The starting design is a 117-residue nanobody modelled against a peptidase S24/S26A/S26B/S26C domain-containing protein from Intrasporangiaceae. Its third complementarity-determining region (CDR3) lies across strands and loops of the target, with support from CDR1, CDR2 and the framework. None of the binders described here has been made or assayed; their structures and binding effects are all predictions.

Target sequence: MDLDLLHGRRDPLTVALPFALVRVTGASMEPTLRAGDLLLARRGASVRPGDVVLCDLPPDPWGRPRPTAVKRVTGTDPDDPGRWWVESDDPRAGVSSFDPTVGSLPPEAVHARVILRVRCRKWDLRVRRVGPAPARD

Starting nanobody: QLQLVESGGGLVQAGGSMRLSCAASGFTDIIFMGWHRQAPGKQRELVAKILLGIPIYDDSVKGRFTISRDNTKNTVYLQMNSLKVEDTAVYYCAASVRRGGSGKAYWGQGTQVTVSS

Numbering runs sequentially along each chain, not by an antibody scheme, and residues are the binder's unless assigned to the target. Phe32, Ala94, Ala105 and Trp107 gather around target Pro100, while Ile31, Ser96 and Arg98 meet target Phe98. Arg98 also forms a salt bridge with target Glu87, and Arg99 and Lys104 pair with target Asp79.

The Ser96Tyr mutant is predicted to bind far less avidly than the starting design. Ser96, in CDR3, hydrogen-bonds to the backbone of target Phe98, whereas the mutant cannot be placed reliably. A phenol ring probably cannot fit where the small hydroxyl sits.

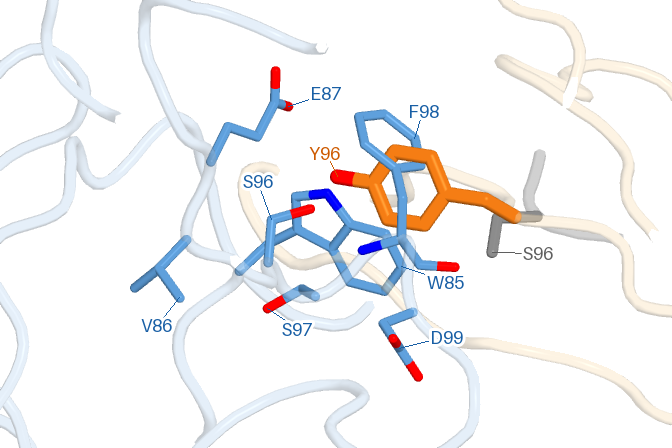
Ser96Tyr laid onto the earlier pose near target Trp85, Ser97 and Phe98, with the old side chain gray, the new one orange and target residues blue. In every panel, a dashed line is a polar contact in that particular model; the discussion ignores those that don't recur across predictions.

The Phe32Tyr swap increases computed affinity, and this mutant becomes the current lead. The CDR1 ring keeps its contact with target Pro100 and now reaches target Phe98, plausibly covering that nonpolar patch more fully. Elsewhere, the Gly101 backbone gains hydrogen bonds to target Thr74 and Gly75, while Arg99 loses its salt bridge.

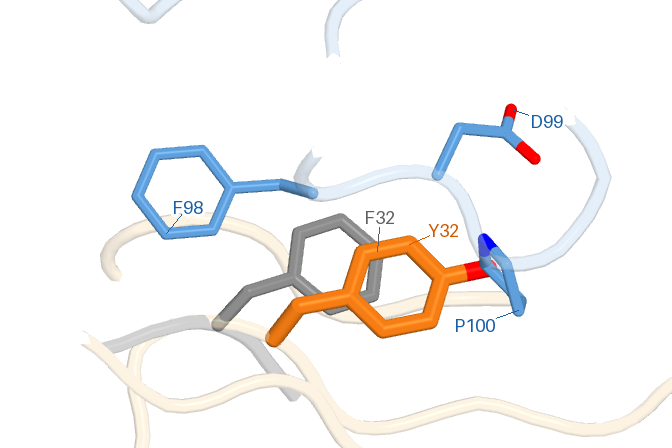
Phe32Tyr beside target Phe98, Asp99 and Pro100.

Modelled with the target, the Arg98Glu mutant appears to be a far weaker binder. Arg98, in CDR3, rests against target Phe98 and pairs with target Glu87, despite the like charge of target Arg136 nearby. With glutamate, no dependable binding mode emerges, presumably because attraction to the target's carboxylate turns into repulsion.

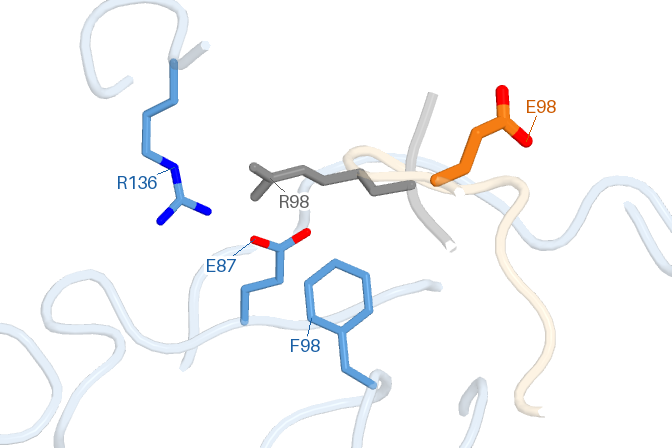
Arg98Glu with target Glu87, Phe98 and Arg136.

Under Arg99Asn, predicted affinity holds roughly steady. This CDR3 arginine has no persistent target contact in the current lead, and asparagine finds none either, so there seems little to lose or gain. The swap is not kept.

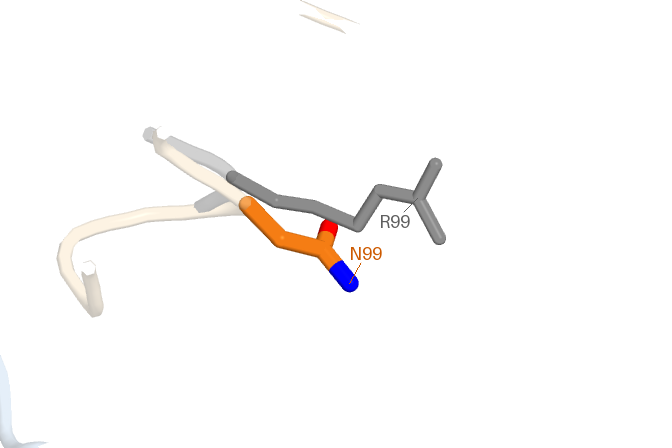
Arg99Asn, with no target residue close enough to be drawn.

Ile31Val is expected to make the binder hold the target more tightly, and it joins Tyr32 in the current lead. Either branched side chain touches target Phe98 from CDR1, so the local contacts do not explain the gain. A new hydrogen bond from Ser102 to target Thr76 may contribute.

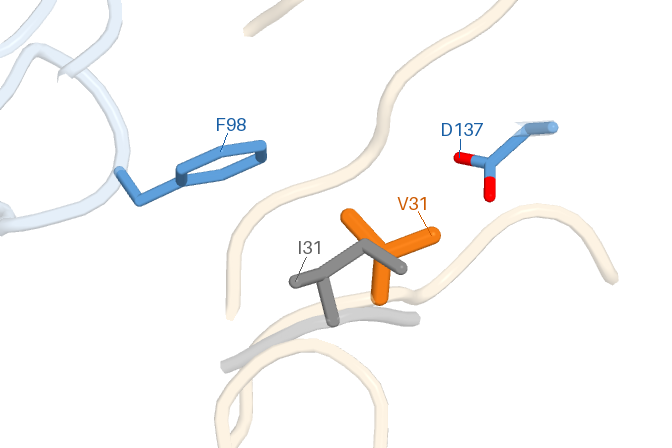
Ile31Val near target Phe98 and Asp137.

Carrying Arg98Asn, the binder forms a modelled interaction far weaker than that of the current lead. Asparagine still touches target Phe98, but offers target Glu87 only a hydrogen bond in place of the salt bridge, and Gly101 loses its backbone bonds to the target. Polarity alone seems a poor substitute for arginine's charge and reach.

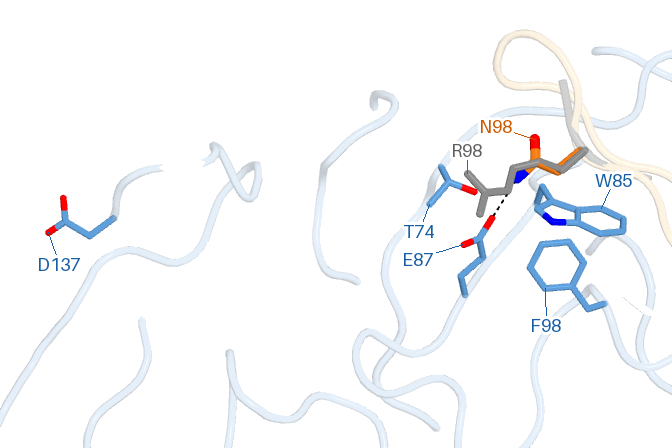
Arg98Asn among target Trp85, Glu87 and Phe98.

The double mutant Ser96Tyr and Ser102Thr is predicted to bind far less avidly than the current lead. The serines hydrogen-bond to target Phe98 and Thr76, respectively, and their replacement leaves no trustworthy model of the complex. Ser96Tyr was damaging alone and probably suffices here, so the threonine cannot be judged.

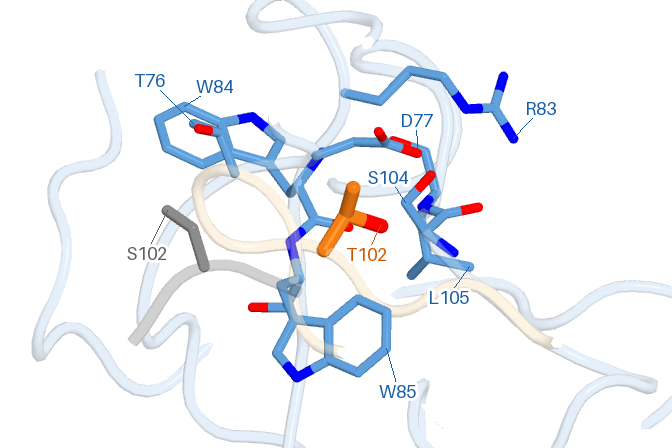
Ser102Thr laid onto the earlier pose near target Thr76, Asp77 and Trp85.

Together, Gly101Arg and Gly103Arg sharply decrease computed affinity. These CDR3 glycines bond through their backbones to the target strand from Thr74 to Thr76. Arg101 instead touches target Pro49, while Arg103 lies against target Trp85 and forms a salt bridge with target Glu87. Arg98 loses its close packing, suggesting that the new contacts come at the expense of existing ones.

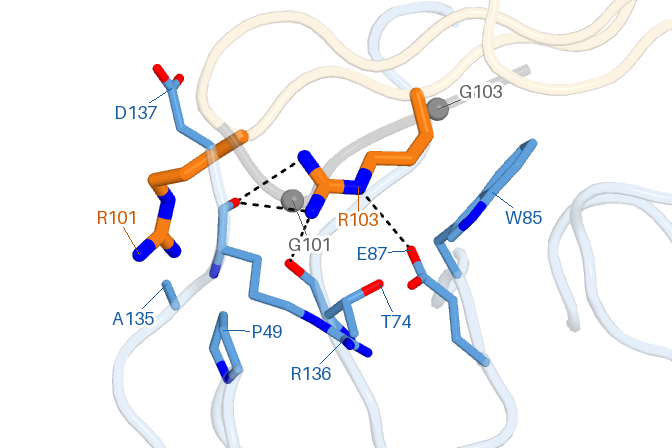
Gly101Arg and Gly103Arg with target Pro49, Thr74, Trp85, Glu87 and Arg136.

Modelled on its own, Gly101Arg appears to give a far weaker binder. The arginine reaches target Pro49 and its backbone still bonds to the strand, but Ser102 loses its bond to the backbone of target Thr76, and Arg98 sits less snugly against target Glu87. The loop may be shifting to accommodate the long, charged side chain.

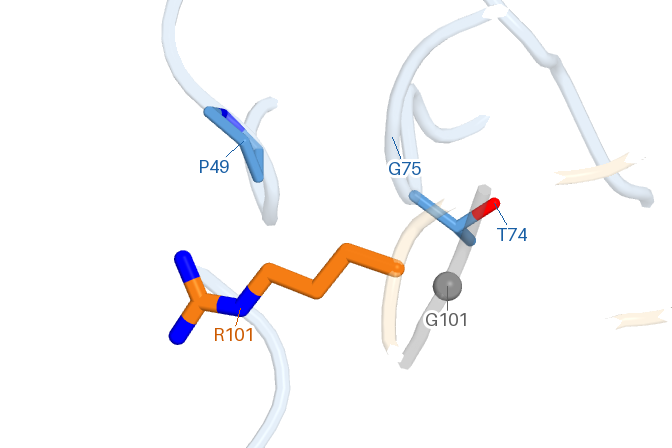
Gly101Arg beside target Pro49, Thr74 and Gly75.

Under Arg98Leu, predicted affinity falls steeply. Leucine preserves the nonpolar contact with target Phe98 but cannot pair with target Glu87. The hydrocarbon portion of arginine apparently does only part of the work.

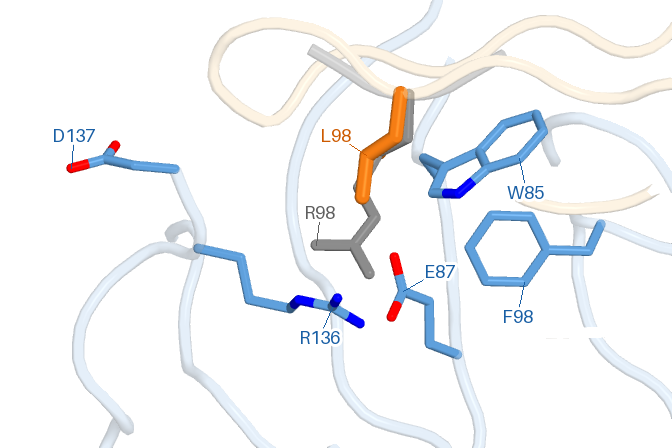
Arg98Leu near target Trp85, Glu87 and Phe98.

Gly103Ala is expected to loosen the binder's hold greatly. Alanine keeps the backbone bond to target Thr76 and adds contact with target Trp85, yet Arg98 no longer nestles against target Glu87 and Phe98. Even a methyl group may crowd this spot or disfavor a backbone shape that glycine adopts easily.

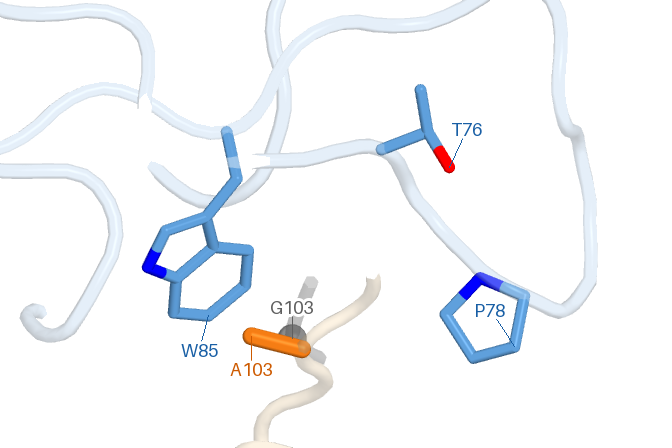
Gly103Ala with target Thr76, Pro78 and Trp85.

With Ile54Leu, the modelled interaction is about as strong as that of the current lead. Either isomer leans on target Arg92 from CDR2, suggesting that the position of the branch matters little. Isoleucine stays.

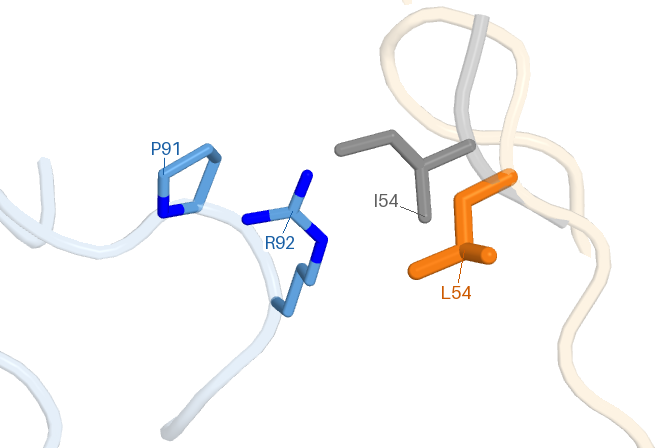
Ile54Leu beside target Pro91 and Arg92.

The mutant combining Val97Leu and Lys104Ile is predicted to bind far less avidly. Residue 97 only grazes the target in either form, whereas Lys104 makes a salt bridge with target Asp79 that isoleucine reduces to simple contact. The lost charge is a plausible cause, though neither CDR3 swap is examined alone.

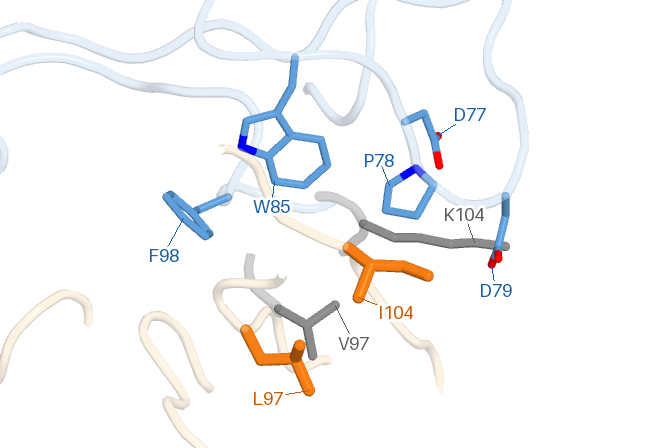
Val97Leu and Lys104Ile with target Pro78, Asp79, Trp85 and Phe98.

Pairing Arg98Tyr with Tyr106Thr greatly decreases computed affinity. Tyr98 spreads over target Thr74, Trp85, Phe98 and Arg136 but forfeits the salt bridge to target Glu87, while residue 106 remains at the fringe. The result fits a need for arginine at position 98, although the second swap may share responsibility.

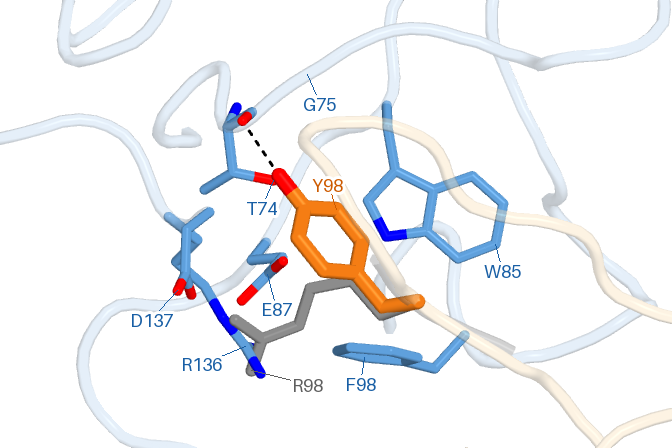
Arg98Tyr among target Thr74, Trp85, Glu87, Phe98 and Arg136.

In the modelled complex, the Ala94Val mutant seems a far weaker binder. Valine, at the base of CDR3, touches target Pro100 as alanine does, but Ala105 loses that proline and Trp107 loses target Thr101. The extra bulk may wedge the surfaces apart, and new polar contacts from Tyr32 and Lys49 to target Asp99 evidently do not compensate.

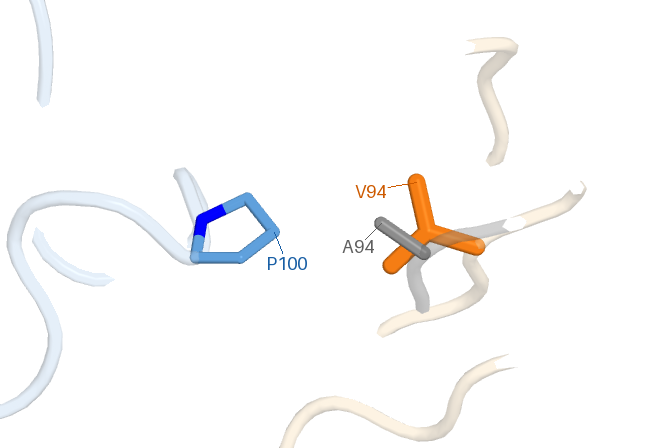
Ala94Val against target Pro100.

Under Ser102Lys, predicted affinity is essentially unchanged, and serine is retained. Lysine still hydrogen-bonds to target Thr76, though no longer to its backbone, and touches target Pro78. Gly101 trades its bonds to target Thr74 and Gly75 for bonding to target Thr76, so this stretch seems to tolerate some rearrangement.

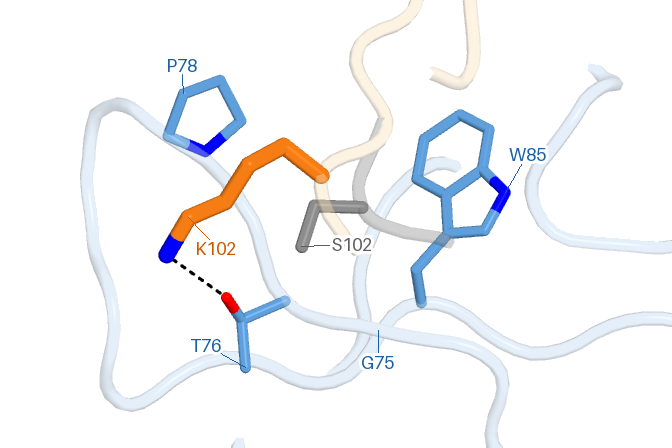
Ser102Lys near target Gly75, Thr76, Pro78 and Trp85.

Leu52Asp together with Ile54Val is expected to weaken the binder's grip severely. Leu52, in CDR2, lies against target Pro91, which aspartate scarcely reaches, while Val54 maintains the contact with target Arg92. A carboxylate is probably a poor partner for the proline ring, but the effects of the two swaps cannot be separated.

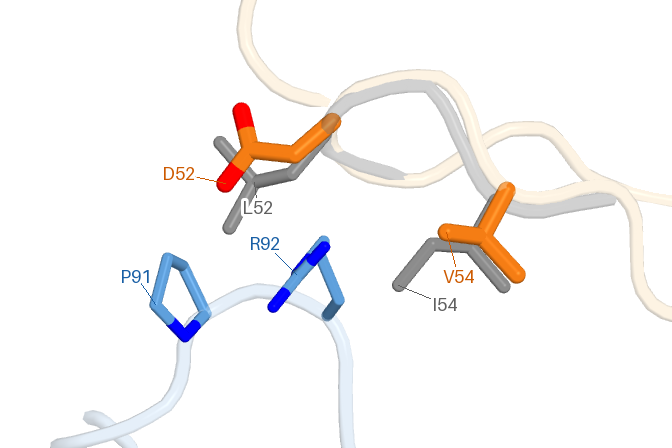
Leu52Asp and Ile54Val beside target Pro91 and Arg92, with the old binder laid onto the new pose.

Carrying Gly101Leu and Ala105Asn, the binder forms a stronger predicted interaction than the current lead, and both swaps are kept. Asn105 preserves alanine's contact with target Pro100 and adds hydrogen bonds to the backbone of target Ser97 and Phe98, while Lys49 gains a salt bridge to target Asp99. Leu101 gives up glycine's bonds to target Thr74 and Gly75 and merely brushes them. Firmer attachment to the target loop may outweigh looser attachment to the strand, though neither swap can be credited alone.

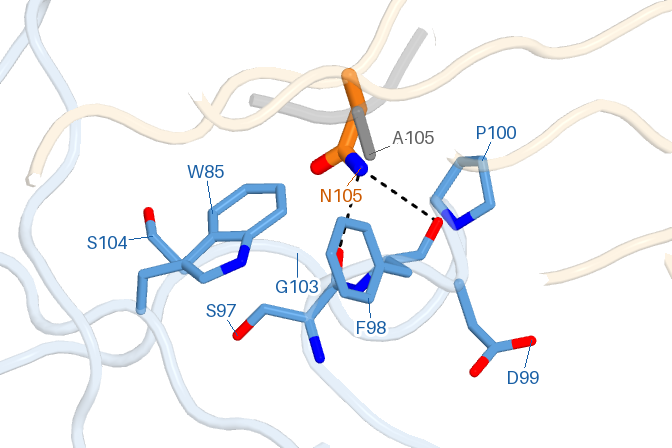
Ala105Asn with target Ser97, Phe98, Asp99 and Pro100.

The best design of the series thus carries Ile31Val, Phe32Tyr, Gly101Leu and Ala105Asn, and is predicted to bind far better than the starting nanobody.

Final sequence: QLQLVESGGGLVQAGGSMRLSCAASGFTDIVYMGWHRQAPGKQRELVAKILLGIPIYDDSVKGRFTISRDNTKNTVYLQMNSLKVEDTAVYYCAASVRRGLSGKNYWGQGTQVTVSS

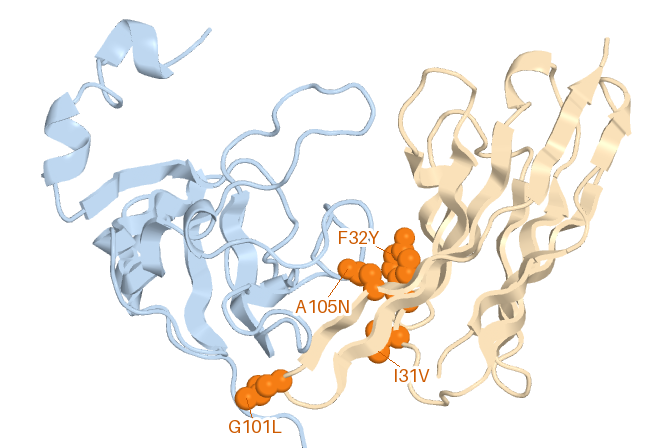
The whole final complex, with the target pale blue, the binder pale orange and the side chains that differ from the start as orange spheres.

The predictions favor a binder that closely surrounds the target loop from Ser97 to Pro100. Valine at binder position 31 and tyrosine at 32 suit its nonpolar rings, alongside Trp107, while positions 94 and 96 do best kept small, as alanine and a hydrogen-bonding serine. Asparagine at 105, favored in combination with leucine at 101, engages that loop's backbone.

Around this core, the models favor positive charges facing the target's acids. The clearest case is Arg98 against target Glu87, supported by Lys104 against target Asp79 and Lys49 against target Asp99. Glycine is preferred at 103, and nonpolar Leu52 is probably worth keeping beside target Pro91. Positions 54, 99 and 102 accept leucine, asparagine and lysine, respectively, with little predicted effect. The changes to avoid are replacing Arg98, adding bulk at 94, 96 or 103, and placing arginine at 101, even when the new side chain makes contacts of its own.